# Antibody Fv variants against a Bacillaceae bacteriocin immunity protein

The target was a bacteriocin immunity protein from Bacillaceae. Its modelled binding site was a mostly helical surface, where a hydrophobic patch beside the end of the chain met a run of charged residues.

Target sequence: MTSEHLLAAYQTLWLNRSFAPKQSMTSEDQLREAILKDLRDEMTHPRVRQTPYVKYHLGIKRILNSSLSSDEKVALTSLYTNLLDSCI

Starting Fv: VH: EVQLVQSGAEVKKPGASVKVSCKASGYTFTDHPMHWVRQAPGQGLEWIGYIFLFLDTITYRRKFQGRVTMTADTSTSTVYMELSSLRSEDTAVYYCARLKNVFDPGNKRSYWGQGTLVTVSS VL: DVQVTQSPSSLSASVGDRVTITCRSSQSVSLLSSFILLSWYLHKPGKAPQLLIYEASKRASGVPDRFSGSGSGTDFTLTISSLQPEDFATYYCQQRYSKPLTFGQGTKVEIK

Predicted complex (target, then binder):
């Protein structure tokens, strides 16, 4: 499964989020950035942001409750977990 | 103000165990990993592991697996690190630390205990 | 495990000197191209380590601007632009990209 495929799969999880391509970033880096922004709750005002652990729980639920394939779900949940671990 | 206060120096014989305490104040200590780092005489800093109560996770460096145990008492905001089967090469200053991480963007500091000298001698 | 190696192991310098310490990691420590999980610490005998630089180039709170960090990929540098008397200490780089967290062997900066 390519990083480009997985990035596209991840993007389908979001109804009202726009993902603009960045010419200098690989699909792998774009996917990591999107997940890290979600875990950091960067779309929320800093004073009322949720913790990365609440965001992790919500992110995992979004992935598991989706119509993505089992392989896509495993890859995305693994990536959320690995990024959380590197950042704590 | 964040503070980490450790228990006092210990002298132990080979084969014994030591339990070092680290009392946290000035923050919600369950929301941040607590790391342990040591420095033996003439040596560099060595990471031992961490305990993170919010996720109920503990990670030890492989060389300490089986000899180290980290626990916590939330009622006293205290973390403990116990090292068993002590050897002379375990003689070191042991530090607890809250390290700067990616999820703490408003905080630009690390916080360290004062250190606990553990001496293992026959 | 990710290993980090410092150079030099020790150096002698005078107050006012420019000091450069290098750190090389055994693999990339970048979470993103903009998030490099490499830190620098200062450590004096009898004191706890003090964070100087995080994310390769960002100064910690209260750290004077004579300290700067740079680098990417696997090669990193700590620079002290004008050494002060309080800067004689041992310096460590540390990666936090993956567990176990690892420190360099240290660079002792001594009075010439």

All structures and binding outcomes here came from computation, not measurement. The prefixes H: and L: mark the binder's heavy and light chains, and unprefixed residues belong to the target. Numbering is sequential along each chain rather than following an antibody scheme. Each step was compared with the baseline, the best design up to that point.

## The target's C-terminus and charged helix

Step 1 combined H:Asn101→Ile + L:Tyr97→Gln. The asparagine, in CDR-H3, had rested against Ile88, while the tyrosine, in CDR-L3, had hydrogen-bonded through its backbone to Ser86. The pair ranked lower than the starting design and was dropped. The variant could not be placed reliably on the target, so contacts offered no explanation and neither substitution could be singled out.

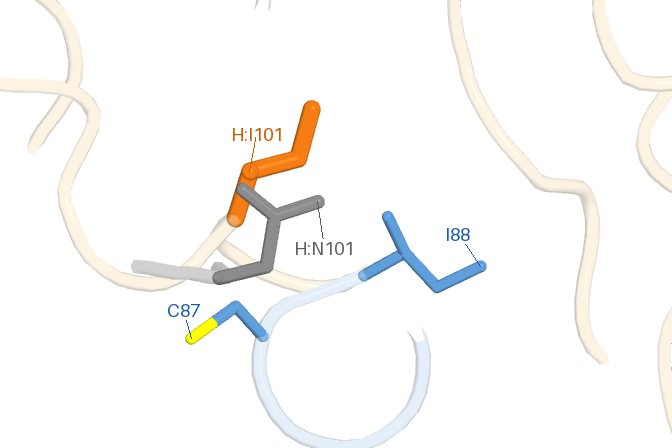
H:Asn101→Ile near Cys87 and Ile88, overlaid on the starting pose, with the old side chain gray, the new one orange and target residues blue. Here and below, any dashes link polar atoms that lie close in one sampled model; only those that persist from model to model count as bonds in the text.

Step 2, L:Leu32→Thr, changed a CDR-L1 residue lying against Asp29, Arg32 and Glu33. It ranked far higher and became the baseline. Threonine stayed against Arg32 and Glu33 and hydrogen-bonded to the latter, while the L:Leu31 backbone gained a bond to Arg32. A small polar side chain probably suited this charged surface better than a hydrophobic one.

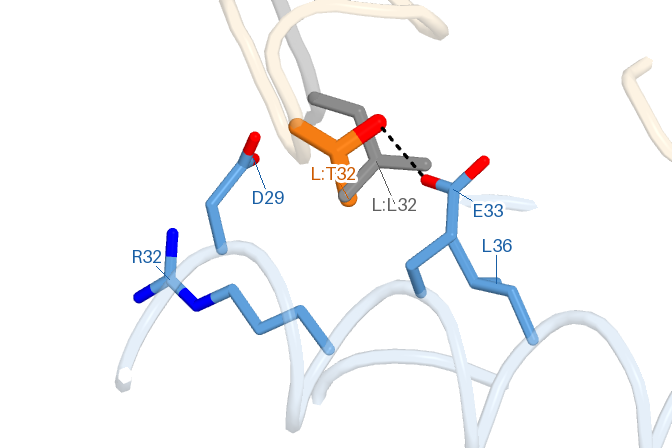
L:Leu32→Thr beside Asp29, Arg32, Glu33 and Leu36.

In step 3, L:Phe35→Tyr added a hydroxyl to a ring that touched Leu36 and Arg40. The substitution was predicted to be beneficial and was carried forward. Tyrosine kept both contacts and hydrogen-bonded to Arg40, and H:Phe103 now reached Tyr53. The hydroxyl seemed to give the arginine a polar partner without sacrificing packing.

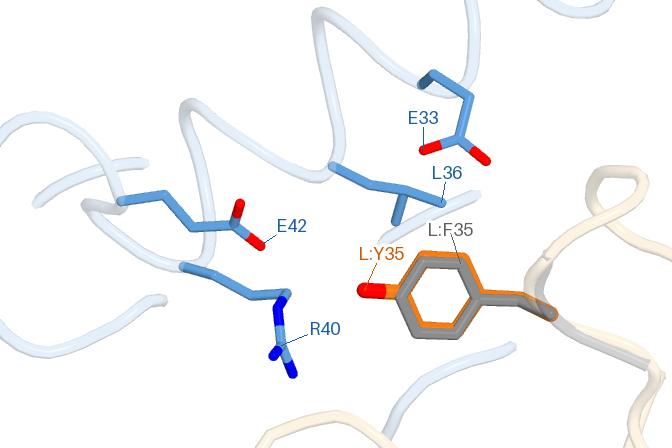
L:Phe35→Tyr with Glu33, Leu36, Arg40 and Glu42.

Step 4, L:Arg96→Trp, replaced a CDR-L3 side chain that hydrogen-bonded to the Ile88 backbone. It ranked far lower, leaving the baseline unchanged. Tryptophan lost that bond and only grazed Ser86, while H:Phe103 parted from Tyr53 and L:Leu37 from Ser86. Because Ile88 ended the modelled chain, a flexible, positive side chain may have suited its terminal carboxylate better than a bulky ring.

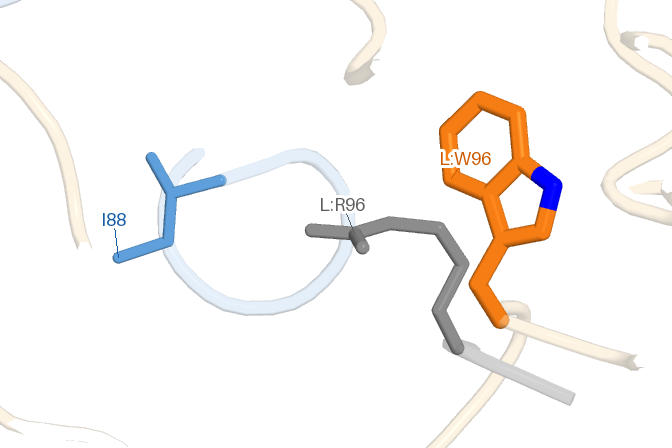
L:Arg96→Trp next to Ile88.

## The hydrophobic patch and its borders

Step 5 paired H:Phe54→Tyr + H:Phe103→Leu. The first ring, in CDR-H2, had touched Tyr53; the second had nestled among Leu39, Arg40, Pro52, Tyr53, Leu84, Cys87 and Ile88. The combination was predicted to be deleterious and was not kept. H:Tyr54 still met Tyr53, but H:Leu103 fell short of Tyr53, Leu84 and Ile88. Lost packing plausibly outweighed new hydrogen bonds from H:Asn101 to Tyr53 and L:Arg96 to Cys87, although neither substitution was tested alone.

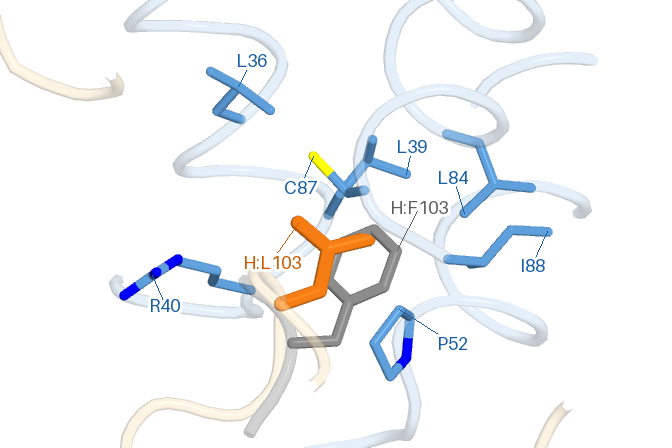
H:Phe103→Leu among Leu39, Arg40, Pro52, Leu84, Cys87 and Ile88.

Step 6 made L:Ser34→Tyr, where serine had hydrogen-bonded to Glu33. The change was predicted to be neutral, and serine stayed. Tyrosine hardly reached Glu33, L:Thr32 lost its own bond to that residue, and L:Tyr35 no longer packed against Arg40. The contacts did not explain why these losses were tolerated.

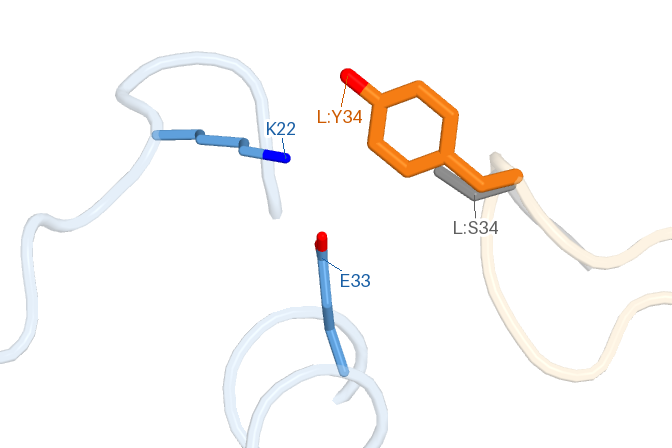
L:Ser34→Tyr with Lys22 and Glu33.

Step 7 joined H:Phe54→Met + L:Ser30→Asp. The phenylalanine had lain against Tyr53, and the serine had just brushed Arg32. This variant ranked higher, and both substitutions entered the baseline. Contacts were essentially unchanged. Flexible methionine may have fitted Tyr53 better, or aspartate may have complemented the charge of Arg32, but their contributions could not be separated.

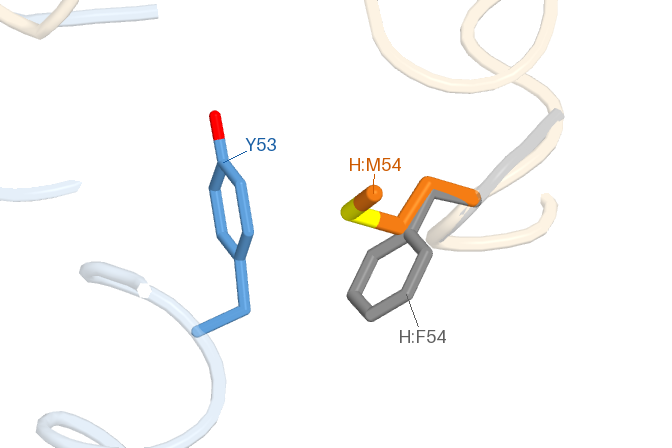
H:Phe54→Met beside Tyr53.

In step 8, H:Leu55→Ile altered another neighbour of Tyr53. It ranked about level with the baseline and was not adopted. Isoleucine kept the contact, and H:Tyr50 came against Ile88. Either aliphatic shape apparently served here.

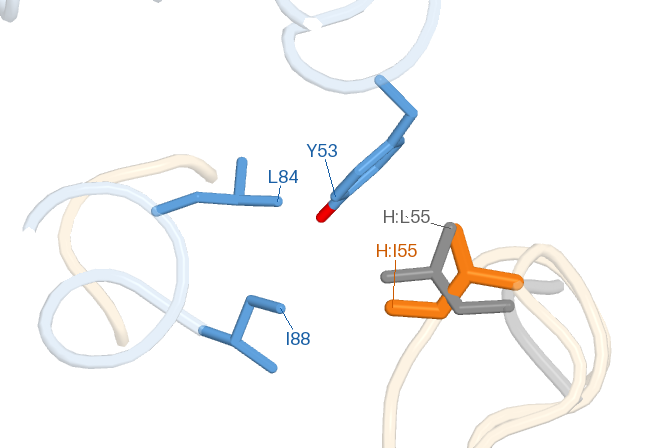
H:Leu55→Ile with Tyr53, Leu84 and Ile88.

Step 9, H:Phe103→Val, shortened the side chain that spanned the patch from Leu39 to Ile88. The variant ranked lower, so phenylalanine remained. Valine reached only Pro52, Cys87 and Ile88, and L:Leu37 lost touch with Ser86. This single substitution supported the inference from step 5 that smaller aliphatic residues underfilled the patch.

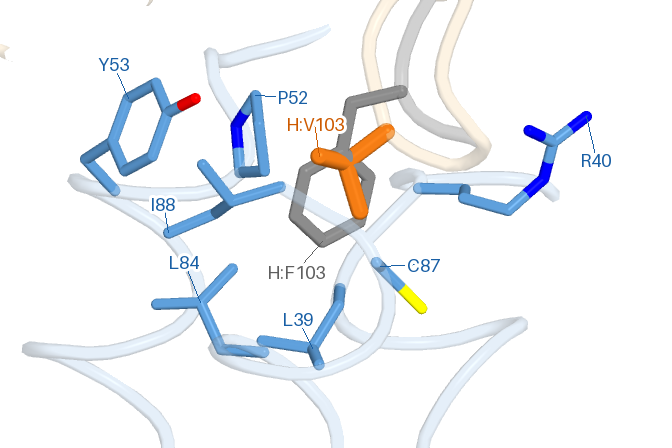
H:Phe103→Val among Leu39, Arg40, Pro52, Tyr53, Leu84, Cys87 and Ile88.

## Loops around the target's C-terminal helix

Step 10 introduced L:Leu31→Trp. Leucine had packed against Leu36, Leu83 and Ser86, with its backbone bonded to Arg32. The substitution was predicted to be strongly deleterious and was discarded. Tryptophan added contacts with Arg32 and Asn82 and a hydrogen bond to Ser86, but left Leu36. Elsewhere, L:Ser33 lost a bond to Asp29, L:Leu37 left Ser86 and H:Phe103 left Tyr53. The large ring probably made its new contacts at the expense of the surrounding fit.

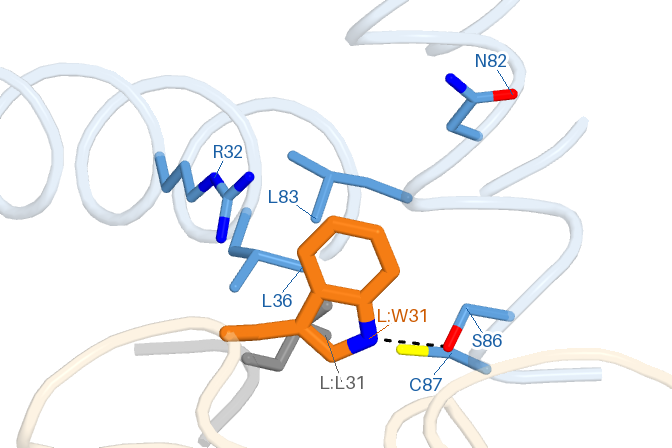
L:Leu31→Trp with Arg32, Leu36, Asn82, Leu83 and Ser86.

In step 11, H:Asn101→Pro replaced the asparagine resting on Ile88. The result ranked far below the baseline and was set aside. Proline made no consistent target contact, and the neighbouring H:Val102 lost its backbone hydrogen bonds to Arg40 and Cys87. Proline's restricted backbone likely reshaped CDR-H3.

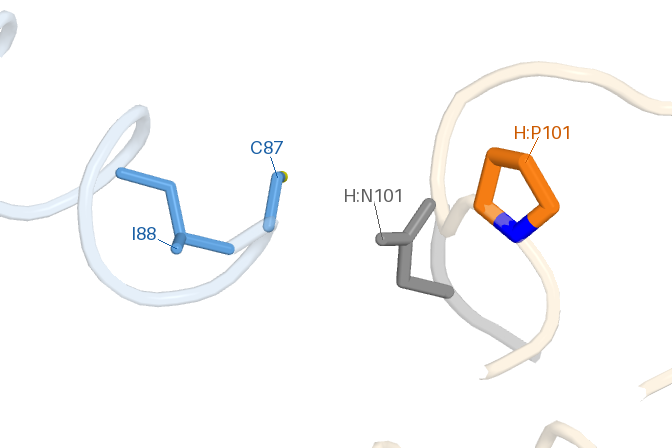
H:Asn101→Pro near Cys87 and Ile88.

Step 12 combined H:Asn101→Thr + L:Ser34→Leu. The asparagine had touched Ile88, and the serine had bonded to Glu33 through both backbone and side chain. Predicted to be deleterious, the pair was dropped. Threonine still met Ile88, but H:Val102 lost its backbone bond to Cys87, and leucine only skimmed Glu33. Lost hydrogen bonding at either site could have been responsible.

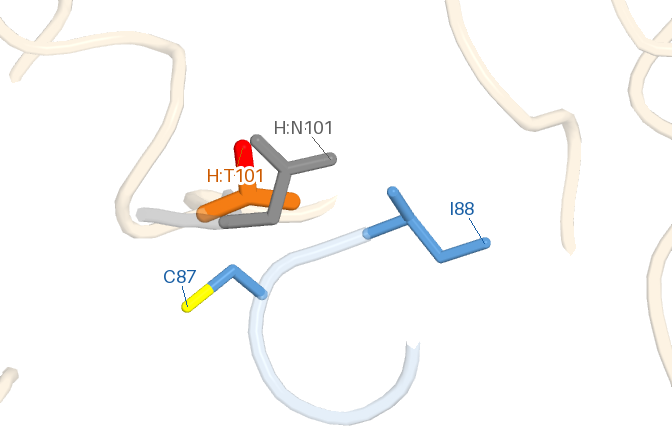
H:Asn101→Thr beside Cys87 and Ile88.

Step 13, L:Leu31→Gly, removed the side chain lying between Leu36, Leu83 and Ser86. It ranked far lower, and leucine was retained. Glycine kept only the backbone bond to Arg32. Other binder residues met Leu36, but H:Pro33 lost Ile88, H:Phe103 lost Tyr53 and L:Ser33 lost a backbone bond to Asp29. Together with step 10, this suggested a space suited to a medium-sized hydrophobic residue.

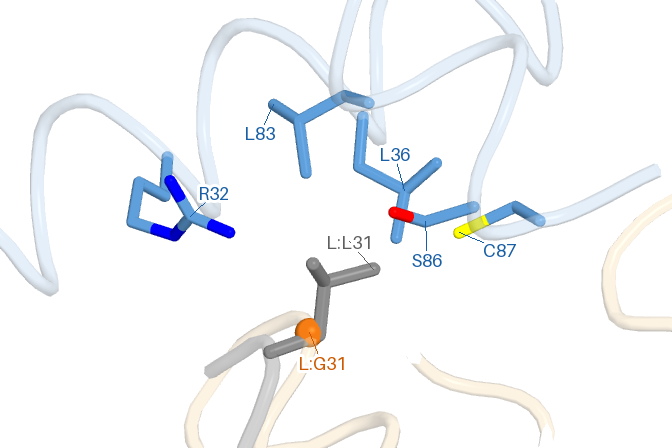
L:Leu31→Gly with Arg32, Leu36, Leu83, Ser86 and Cys87.

Step 14 made H:Phe52→His at a CDR-H2 ring bridging Tyr53 and Ile88. The change was predicted to be deleterious and was not kept. Histidine held both contacts, and both it and the H:Asp31 backbone hydrogen-bonded to Tyr53. However, H:Phe103 lost Tyr53, and Ser86 lost its packing with L:Leu37 and its bond to L:Tyr97. The polar ring may have favored an arrangement that fitted less well overall.

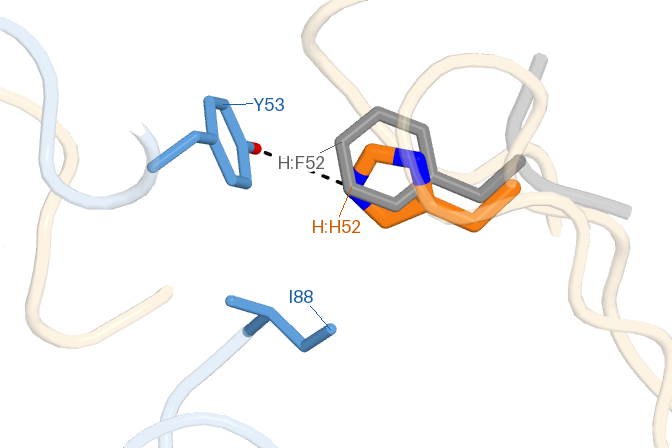
H:Phe52→His with Tyr53 and Ile88.

Step 15 paired H:Asn101→Thr + L:Asp30→Thr, replacing residues that had rested on Ile88 and grazed Arg32, respectively. It ranked lower, and the baseline stood. The threonines kept those contacts, but the backbone bond between H:Val102 and Cys87 disappeared, as in step 12. The recurrence suggested that asparagine supported the loop's shape, although removing the charge near Arg32 could also have mattered.

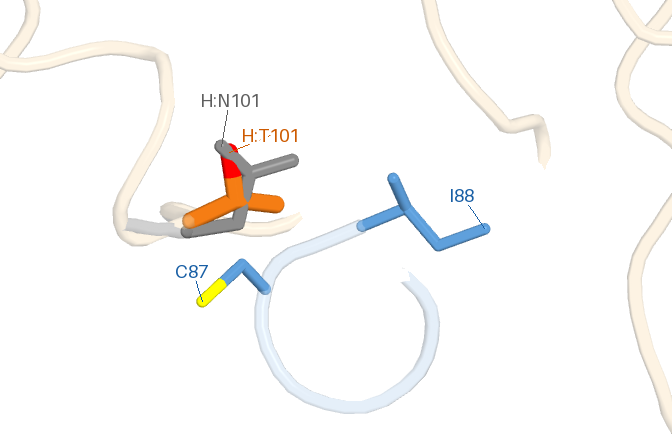
H:Asn101→Thr shown with Cys87 and Ile88.

## The interface as a whole

The best design came from step 7 and ranked far higher than the start. It carried H:Phe54→Met + L:Ser30→Asp + L:Leu32→Thr + L:Phe35→Tyr.

Final Fv: VH: EVQLVQSGAEVKKPGASVKVSCKASGYTFTDHPMHWVRQAPGQGLEWIGYIFLMLDTITYRRKFQGRVTMTADTSTSTVYMELSSLRSEDTAVYYCARLKNVFDPGNKRSYWGQGTLVTVSS VL: DVQVTQSPSSLSASVGDRVTITCRSSQSVDLTSSYILLSWYLHKPGKAPQLLIYEASKRASGVPDRFSGSGSGTDFTLTISSLQPEDFATYYCQQRYSKPLTFGQGTKVEIK

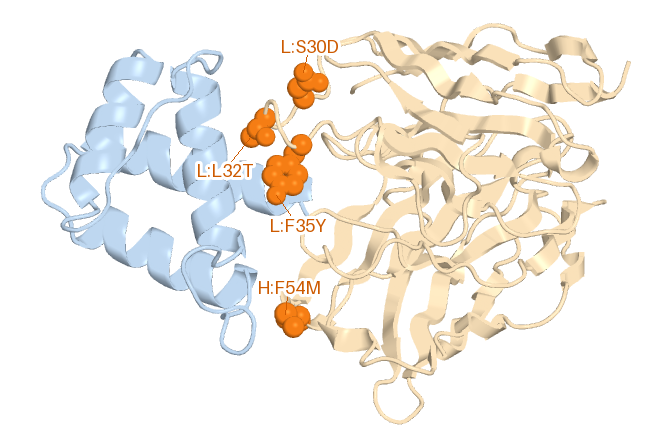
The final complex, with the target pale blue, the binder pale orange and side chains that differ from the start as orange spheres.

The predictions favored a closely fitted hydrophobic centre: a large aromatic at H:Phe103, a medium aliphatic at L:Leu31 and a nonpolar ring at H:Phe52. Along the charged helix they favored hydroxyl groups, with L:Thr32 facing Glu33 and L:Tyr35 facing Arg40. At the target's C-terminus they favored positively charged L:Arg96, along with H:Asn101 in a loop that let the H:Val102 backbone pair with Cys87. H:Met54 and L:Asp30 were supported only as a pair, while H:Leu55 tolerated isoleucine and L:Ser34 tolerated tyrosine.

The predictions argued against shrinking H:Phe103, greatly enlarging or removing the L:Leu31 side chain, putting tryptophan in place of L:Arg96, or constraining H:Asn101's position with proline. New hydrogen bonds accompanied higher rankings where the central packing survived, but did not appear to compensate for disturbing it.